Researcher: A tyrosine on one of the target's helices meets both helices of our 82-residue minibinder. The target is a putative Fis-like DNA-binding protein from bacteria.

Target sequence: MAKSARNKTPVKKHSAPRTGAATVRVKNPPLRDYTEEALQKYFGDLNGHRPGDLYELVLGEIEEPLFKTVLDYTKGNQSVAAEILGINRATLRKKLRHYQLLG

Starting binder: MNKLIAFLALRLNFALSKHLYKIAKNEAKKDKKFLKKAKKSVREMFEKFEKDFGIKLGEFSEEEFKKMGVDKKFYDKIKEKD

Predicted complex (target, then binder):
Amino acid sequence: MAKSARNKTPVKKHSAPRTGAATVRVKNPPLRDYTEEALQKYFGDLNGHRPGDLYELVLGEIEEPLFKTVLDYTKGNQSVAAEILGINRATLRKKLRHYQLLG
Amino acid sequence: MNKLIAFLALRLNFALSKHLYKIAKNEAKKDKKFLKKAKKSVREMFEKFEKDFGIKLGEFSEEEFKKMGVDKKFYDKIKEKD
């Protein structure tokens, strides 16, 4: 096993993403990896225009189904849902109102 | 578990794709090339999602799109041939 080749590649001075195992695509990537890659393409294709409200845009797509599903699982019991989510009930209620899940 | 990740990735893909396209439409008067490029970019984002997760969105019914909370009309518009 040739382990010492790592020091001999000064031609790979580029900080391009083709360095190392980061170029290996795993089918069904973890959400973390997919999210990063999708955002990189999104930013790269904005043609110099600035997006707004990106935090809520991205976070909302995860939070809304999370809260809905946990609330369904607890049959509407917000106290148990907050306990499962590991957040304060007041915080959960604000989120449910924001996503219009308080029926 | 892989279905949950694909579901969330799909929602994220639609949110980002629609937002990119909306920005490009708002700028279309000043930058018509951006709108054309954005439509191509969004098409690429859907193709990459489908490849990464082994899913063909074109085979999904409108009811399945609705259950996932994603806009089938937008998807059909983007997949439409030039």
């Amino acid at each position: 096993m040739a382990k010492s080749a790592r020091n001999k590649t000064p031609v790979k001075k580029h900080s391009a993403p083709r360095t190392g195992a980061a170029t290996v695509r795993v089918k069904n990537p973890p959400l973390r990896d997919y999210t990063e890659e999708a955002l990189q393409k999104y930013f790269g294709d904005l043609n110099g225009h600035r997006p707004g409200d990106l935090y809520e845009l991205v976070l909302g797509e995860i939070e809304e189904p999370l809260f809905k599903t946990v609330l369904d699982y607890t049959k509407g019991n917000q106290s148990v849902a907050a306990e499962i989510l590991g957040i304060n009930r007041a915080t959960l209620r604000k989120k449910l109102r924001h996503y219009q899940l308080l029926g | 578990m892989n279905k949950l990740i694909a579901f969330l990735a799909l929602r994220l893909n639609f949110a980002l794709s629609k937002h990119l396209y909306k920005i490009a439409k708002n700028e279309a008067k000043k930058d018509k090339k951006f709108l054309k490029k954005a439509k191509k970019s969004v098409r690429e984002m859907f193709e990459k999602f489908e490849k990464d997760f082994g899913i063909k969105l074109g085979e999904f019914s409108e009811e399945e799109f609705k259950k996932m909370g994603v806009d089938k009309k937008f998807y059909d518009k983007i997949k439409e041939k030039d």

Modeller: The structures are computed, and each swap's effect is inferred from the predicted interface, so nothing here is measured.

Researcher: Binder Leu20 rests on target Tyr42, Asp45 and Leu46, and binder Phe49 on that shared tyrosine, Tyr34. Would L20F+F49Y bind better or worse than the start?

Modeller: Neither; it is predicted to bind about the same. Both new rings keep the old partners, though two hydrogen bonds disappear elsewhere and one forms. The start remains the working design.

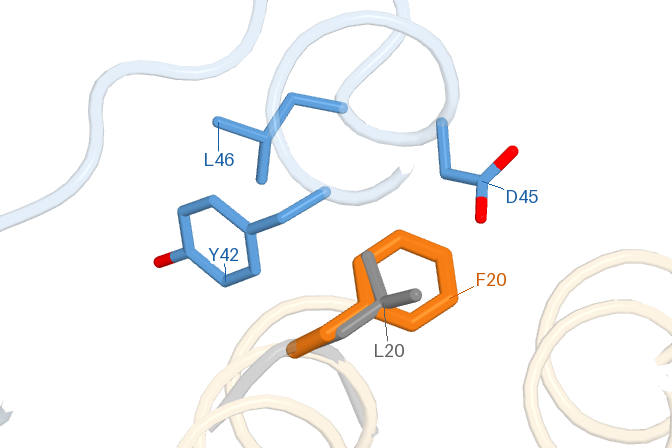
L20F beside target Tyr42, Asp45 and Leu46, with the old side chain gray, the new orange and the target blue. Only one of the repeated predictions is pictured each time, with dashes for its possible hydrogen bonds; the text follows the consensus of the predictions, so the two can differ.

Researcher: Binder Asn13 hydrogen-bonds to target Tyr34. Does the N13T variant bind more tightly?

Modeller: Yes, more tightly in the prediction, so we keep it. Threonine preserves the bond, while binder Lys48 and Asp52 gain contact with Tyr34 and binder Leu12 loses it. The compact side chain may let the second helix settle closer.

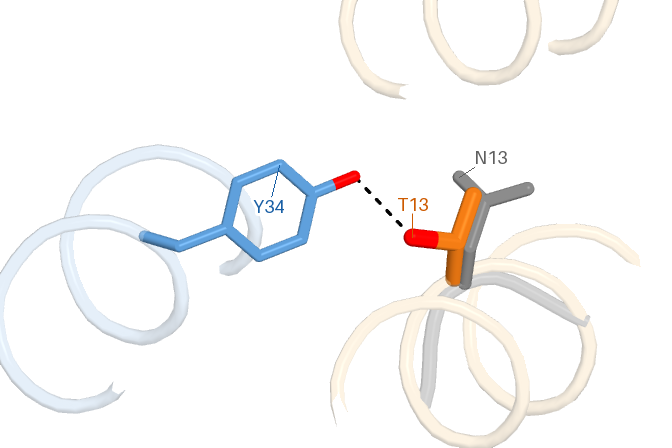
N13T beside target Tyr34.

Researcher: Binder Phe7 touches target Pro65, and binder Leu8 meets target Leu31 and Ile62. Is binding diminished in F7Y+L8M?

Modeller: No; predicted binding is enhanced, and both swaps carry forward. Tyr7 stays on Pro65, while Met8 adds target Pro65 and Leu66 to leucine's partners. Flexible methionine plausibly covers this hydrophobic patch better, though either swap could be responsible.

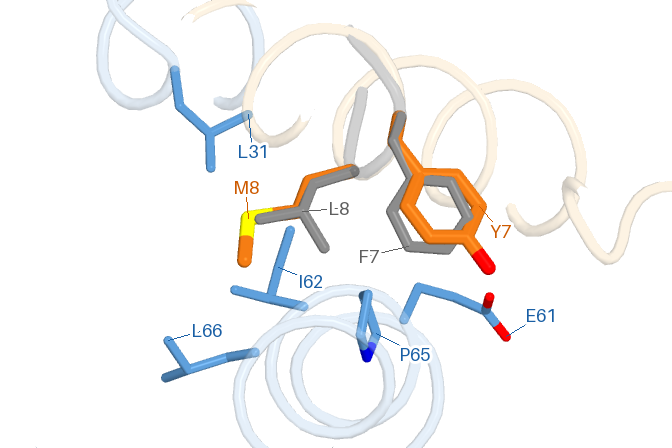
F7Y+L8M near target Leu31, Ile62, Pro65 and Leu66, with the old binder laid onto the new pose.

Researcher: Binder Phe34, in the second helix, lies against target loop residues Leu46, Asn47 and His49. Characterise the effect of F34R.

Modeller: Unfavourable: modelled binding suffers. Arginine only grazes Asn47 and His49, and binder Asp31 loses its hydrogen bond to Asn47. The loop probably prefers a broad nonpolar ring to a mobile charge.

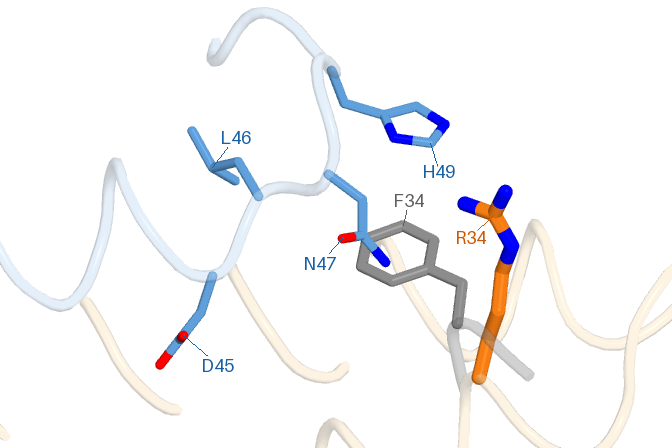
F34R beside target Leu46, Asn47 and His49.

Researcher: Binder Arg11 forms salt bridges with target Glu61 and Glu64, and binder Leu12 nestles against target Thr35 and Val58. If we make R11K+L12F, do we lose affinity?

Modeller: Yes, predicted affinity falls sharply. Lysine bridges only to Glu61, while phenylalanine additionally reaches target Ala38 and Leu39. The lost bridge, crowding by the ring, or both could explain it.

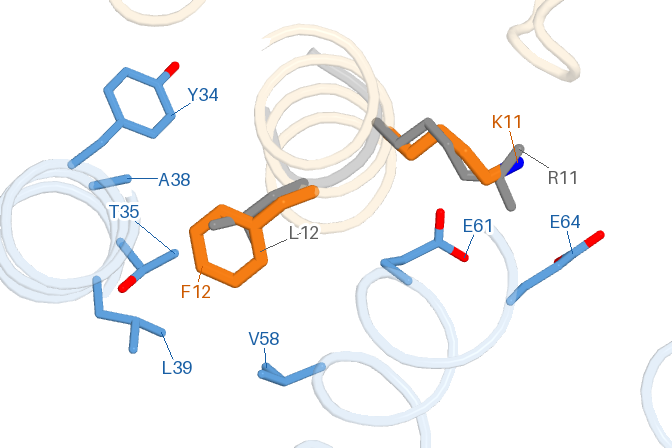
R11K+L12F among target Thr35, Ala38, Leu39, Val58, Glu61 and Glu64.

Researcher: Binder Thr13 bonds to target Tyr34, and binder Ala15 touches target Leu57 and Glu61. Would T13M+A15K bind better or worse?

Modeller: Worse than the working design, by prediction. Lys15 adds a salt bridge to Glu61, but Met13 touches Tyr34 without the hydrogen bond, and binder Lys48 and Asp52 leave that ring. Either position may lack room for a long side chain.

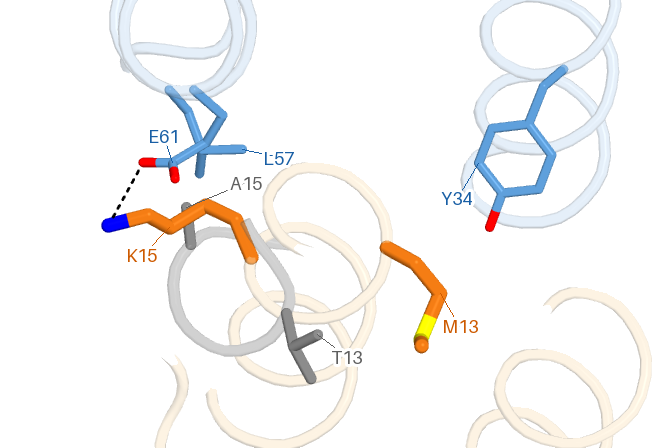
T13M+A15K beside target Tyr34, Leu57 and Glu61.

Researcher: Binder Ala28 has no lasting target contact, while binder Ser41 hydrogen-bonds to target Asp45. Does A28G+S41V bind more tightly?

Modeller: No, less tightly, as modelled. Valine touches target Lys41 and Asp45 but has no hydroxyl to offer the carboxylate. Gly28 stays clear of the target, yet could also hurt by loosening the first helix.

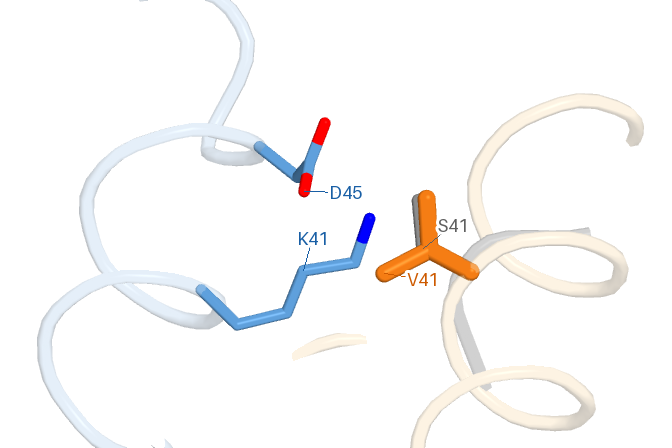
S41V beside target Lys41 and Asp45.

Researcher: Binder Glu44 pairs with target Lys41 but sits near the like-charged target Asp45, and binder Phe49 leans on target Tyr34. Is binding diminished in E44A+F49L?

Modeller: No, it is predicted to be undiminished, with no gain to carry forward. Leucine still reaches Tyr34. Alanine gives up the salt bridge, perhaps offset by relief from the repulsion.

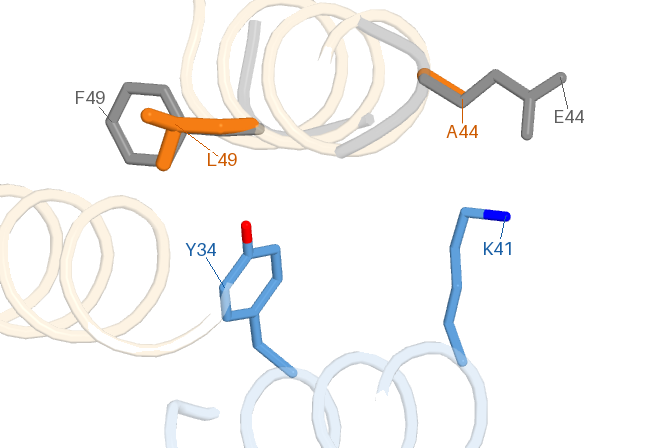
E44A+F49L beside target Tyr34 and Lys41.

Researcher: Binder Met8 spans target Leu31, Ile62, Pro65 and Leu66, while binder Lys51 just brushes target Lys27. What is the effect of M8W+K51R?

Modeller: Unfavourable: computed binding suffers. Arg51 is equally peripheral, and Trp8 retains only Leu31 and Ile62. A rigid indole probably follows this surface less well than methionine.

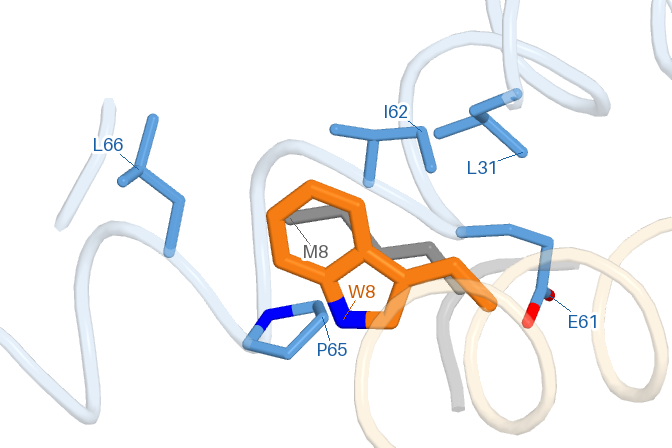
M8W near target Leu31, Ile62, Pro65 and Leu66.

Researcher: Binder Tyr7 sits on target Pro65, and binder Ala9 on target Tyr34. If we make Y7M+A9I, do we lose affinity?

Modeller: No, expected affinity is kept, and the working design stands. Met7 scarcely reaches Pro65, while Ile9 adds target Leu31, possibly compensating. Binder Thr13 loses its bond to Tyr34, suggesting that bond is not indispensable.

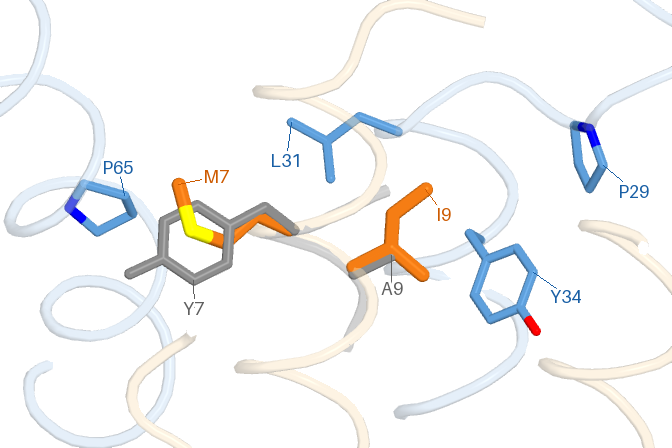
Y7M+A9I near target Leu31, Tyr34 and Pro65.

Researcher: Binder Leu16 fits against target Ala38, Leu39 and Tyr42. Binder Lys48 touches target Tyr34 and pairs with target Glu37. Would L16A+K48A bind better or worse?

Modeller: Worse, the prediction says. Ala16 only skims target Tyr42 and Leu57, and Ala48 loses both those partners. An underfilled hydrophobic hollow is a likely cost, though the missing salt bridge may contribute.

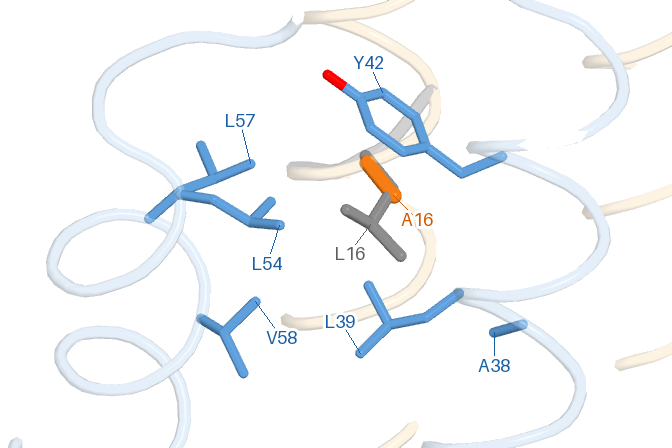
L16A among target Ala38, Leu39, Tyr42 and Leu57.

Researcher: L16V+E44D shortens that same leucine, along with the glutamate paired with target Lys41. Does this variant bind more tightly than the working design?

Modeller: No, it is predicted to bind less tightly. Asp44 keeps the salt bridge, but Val16 holds only target Tyr42. Since alanine at 44 is tolerated alongside F49L, valine's shorter reach is the likelier cause.

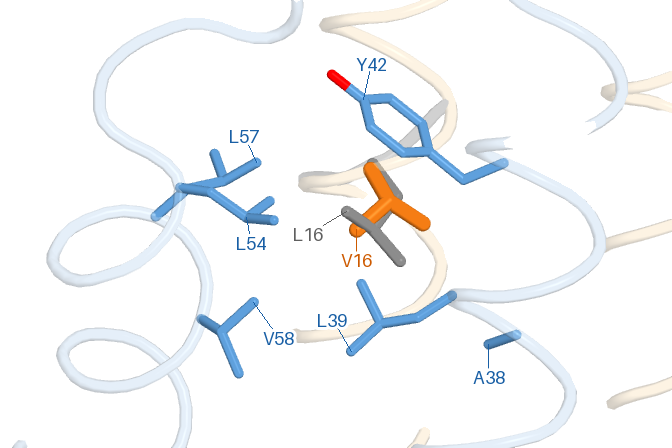
L16V among target Ala38, Leu39 and Tyr42.

Researcher: Binder Ile5 contacts target Leu31, and binder Phe53 covers target Asn28, Pro29 and Tyr34. Is binding diminished in I5T+F53T?

Modeller: No; modelled binding is enhanced, and both swaps join the working design. Thr5 keeps Leu31, while Thr53 makes no stable contact. Binder Met1 now lies on Pro29 and Tyr34, with a backbone hydrogen bond to Asn28. Removing the ring may make room for the binder's N-terminus, although neither swap is tested alone.

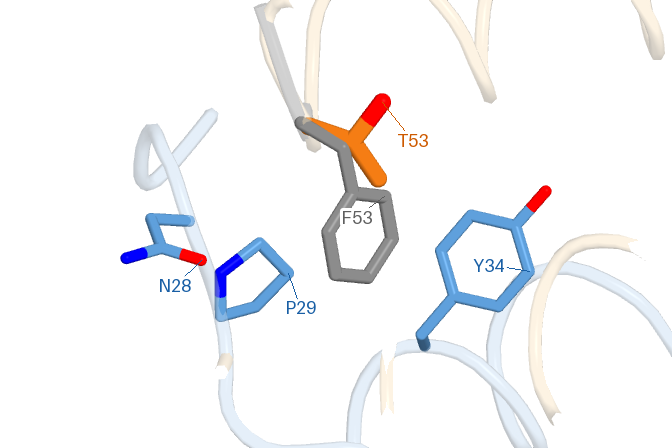
F53T near target Asn28, Pro29 and Tyr34.

Researcher: Binder His19 hydrogen-bonds to target Tyr42 and touches target Pro51 and Leu57. Characterise the effect of H19Y.

Modeller: Strongly unfavourable: predicted binding suffers badly. Tyrosine touches Tyr42 and Pro51 and bonds to the backbone of target Gly52, but loses the Tyr42 bond and the Leu57 contact. Histidine's smaller ring seems to place a polar atom where this site needs one.

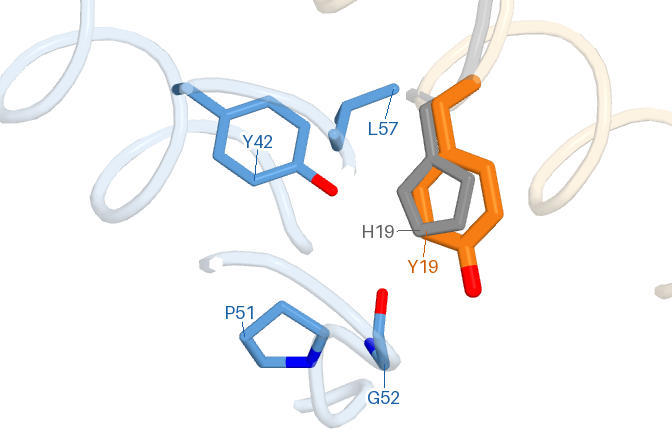
H19Y among target Tyr42, Pro51, Gly52 and Leu57.

Researcher: Binder Ser17 has no regular target partner, and binder Phe49 still meets target Tyr34. Does S17G+F49Y cost affinity?

Modeller: No, computed affinity is about the same, so neither swap is adopted. Gly17 remains out of contact and Tyr49 keeps Tyr34, its hydroxyl apparently adding little.

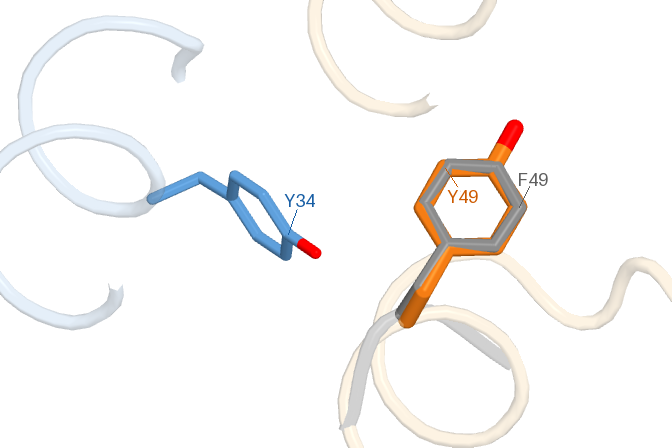
F49Y beside target Tyr34.

Researcher: Binder Leu12 touches target Thr35 and Val58, and binder Phe34 covers target Leu46, Asn47 and His49. Would L12I+F34D bind better or worse?

Modeller: Far worse, in the prediction. Ile12 adds target Ile62, but Asp34 retains only a glancing contact with His49. Uncovering the loop probably hurts, as with arginine, and isoleucine's shape may too.

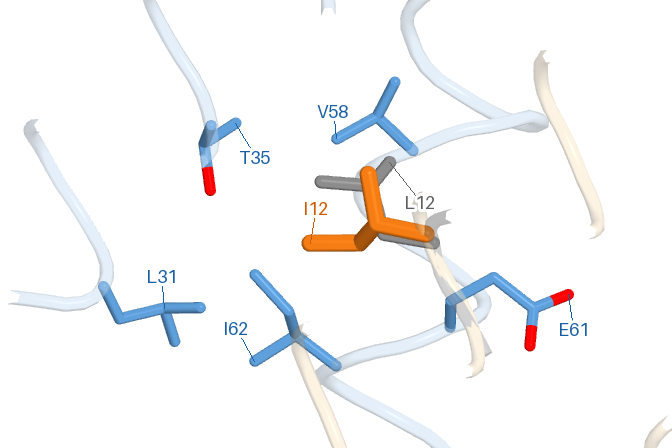
L12I among target Thr35, Val58 and Ile62.

Researcher: N2K+L12I changes that leucine on target Thr35 and Val58 together with binder Asn2, which has no persistent contact. Does it bind more tightly than the working design?

Modeller: No, far less tightly, as modelled. Ile12 trades Val58 for target Ile62, Lys2 brushes target Asn28, and binder Met1 loses its hold on the target. Both isoleucine variants fare badly, suggesting that branching near the backbone fits poorly here, though Lys2 could itself unsettle the N-terminus.

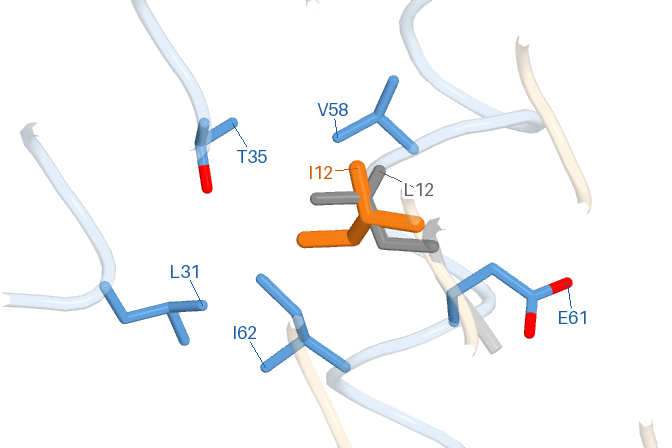
L12I near target Leu31, Thr35, Val58 and Ile62.

Researcher: Which design comes out best overall?

Modeller: The one carrying I5T+F7Y+L8M+N13T+F53T. It is predicted to bind far better than the start, with a confidently modelled interface.

Final sequence: MNKLTAYMALRLTFALSKHLYKIAKNEAKKDKKFLKKAKKSVREMFEKFEKDTGIKLGEFSEEEFKKMGVDKKFYDKIKEKD

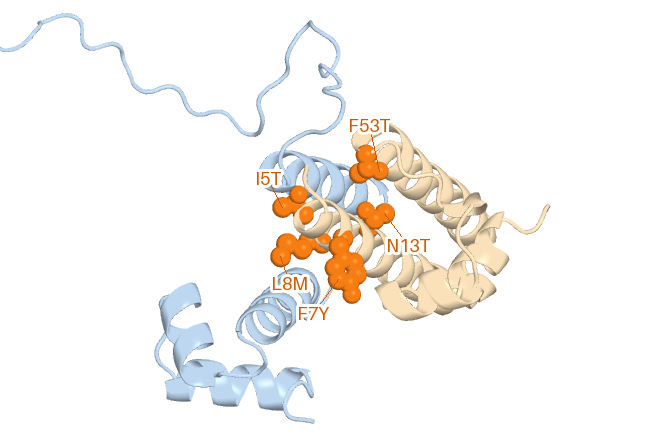
The final complex, with the target pale blue, the binder pale orange and changed side chains as orange spheres.

Researcher: So what does this target want from a binder?

Modeller: The predictions favour a first helix with closely fitted side chains: leucines at binder positions 12 and 16 for the hydrophobic centre, His19 bonding to target Tyr42, flexible Met8 across the Leu31 patch, and compact Thr13 beside target Tyr34. Around these, they favour binder Phe34 over the target loop, Arg11 reaching two target glutamates, and Ser41 bonding to target Asp45. Threonines at binder positions 5 and 53 help as a pair, while 44 and 49 look tolerant.

They argue against tyrosine at binder position 19 and charge at 34. From paired swaps, and so less certainly, they also discourage isoleucine or phenylalanine at 12, shorter side chains at 16 and tryptophan at 8. The fit of each side chain appears to matter more than how many neighbours it touches.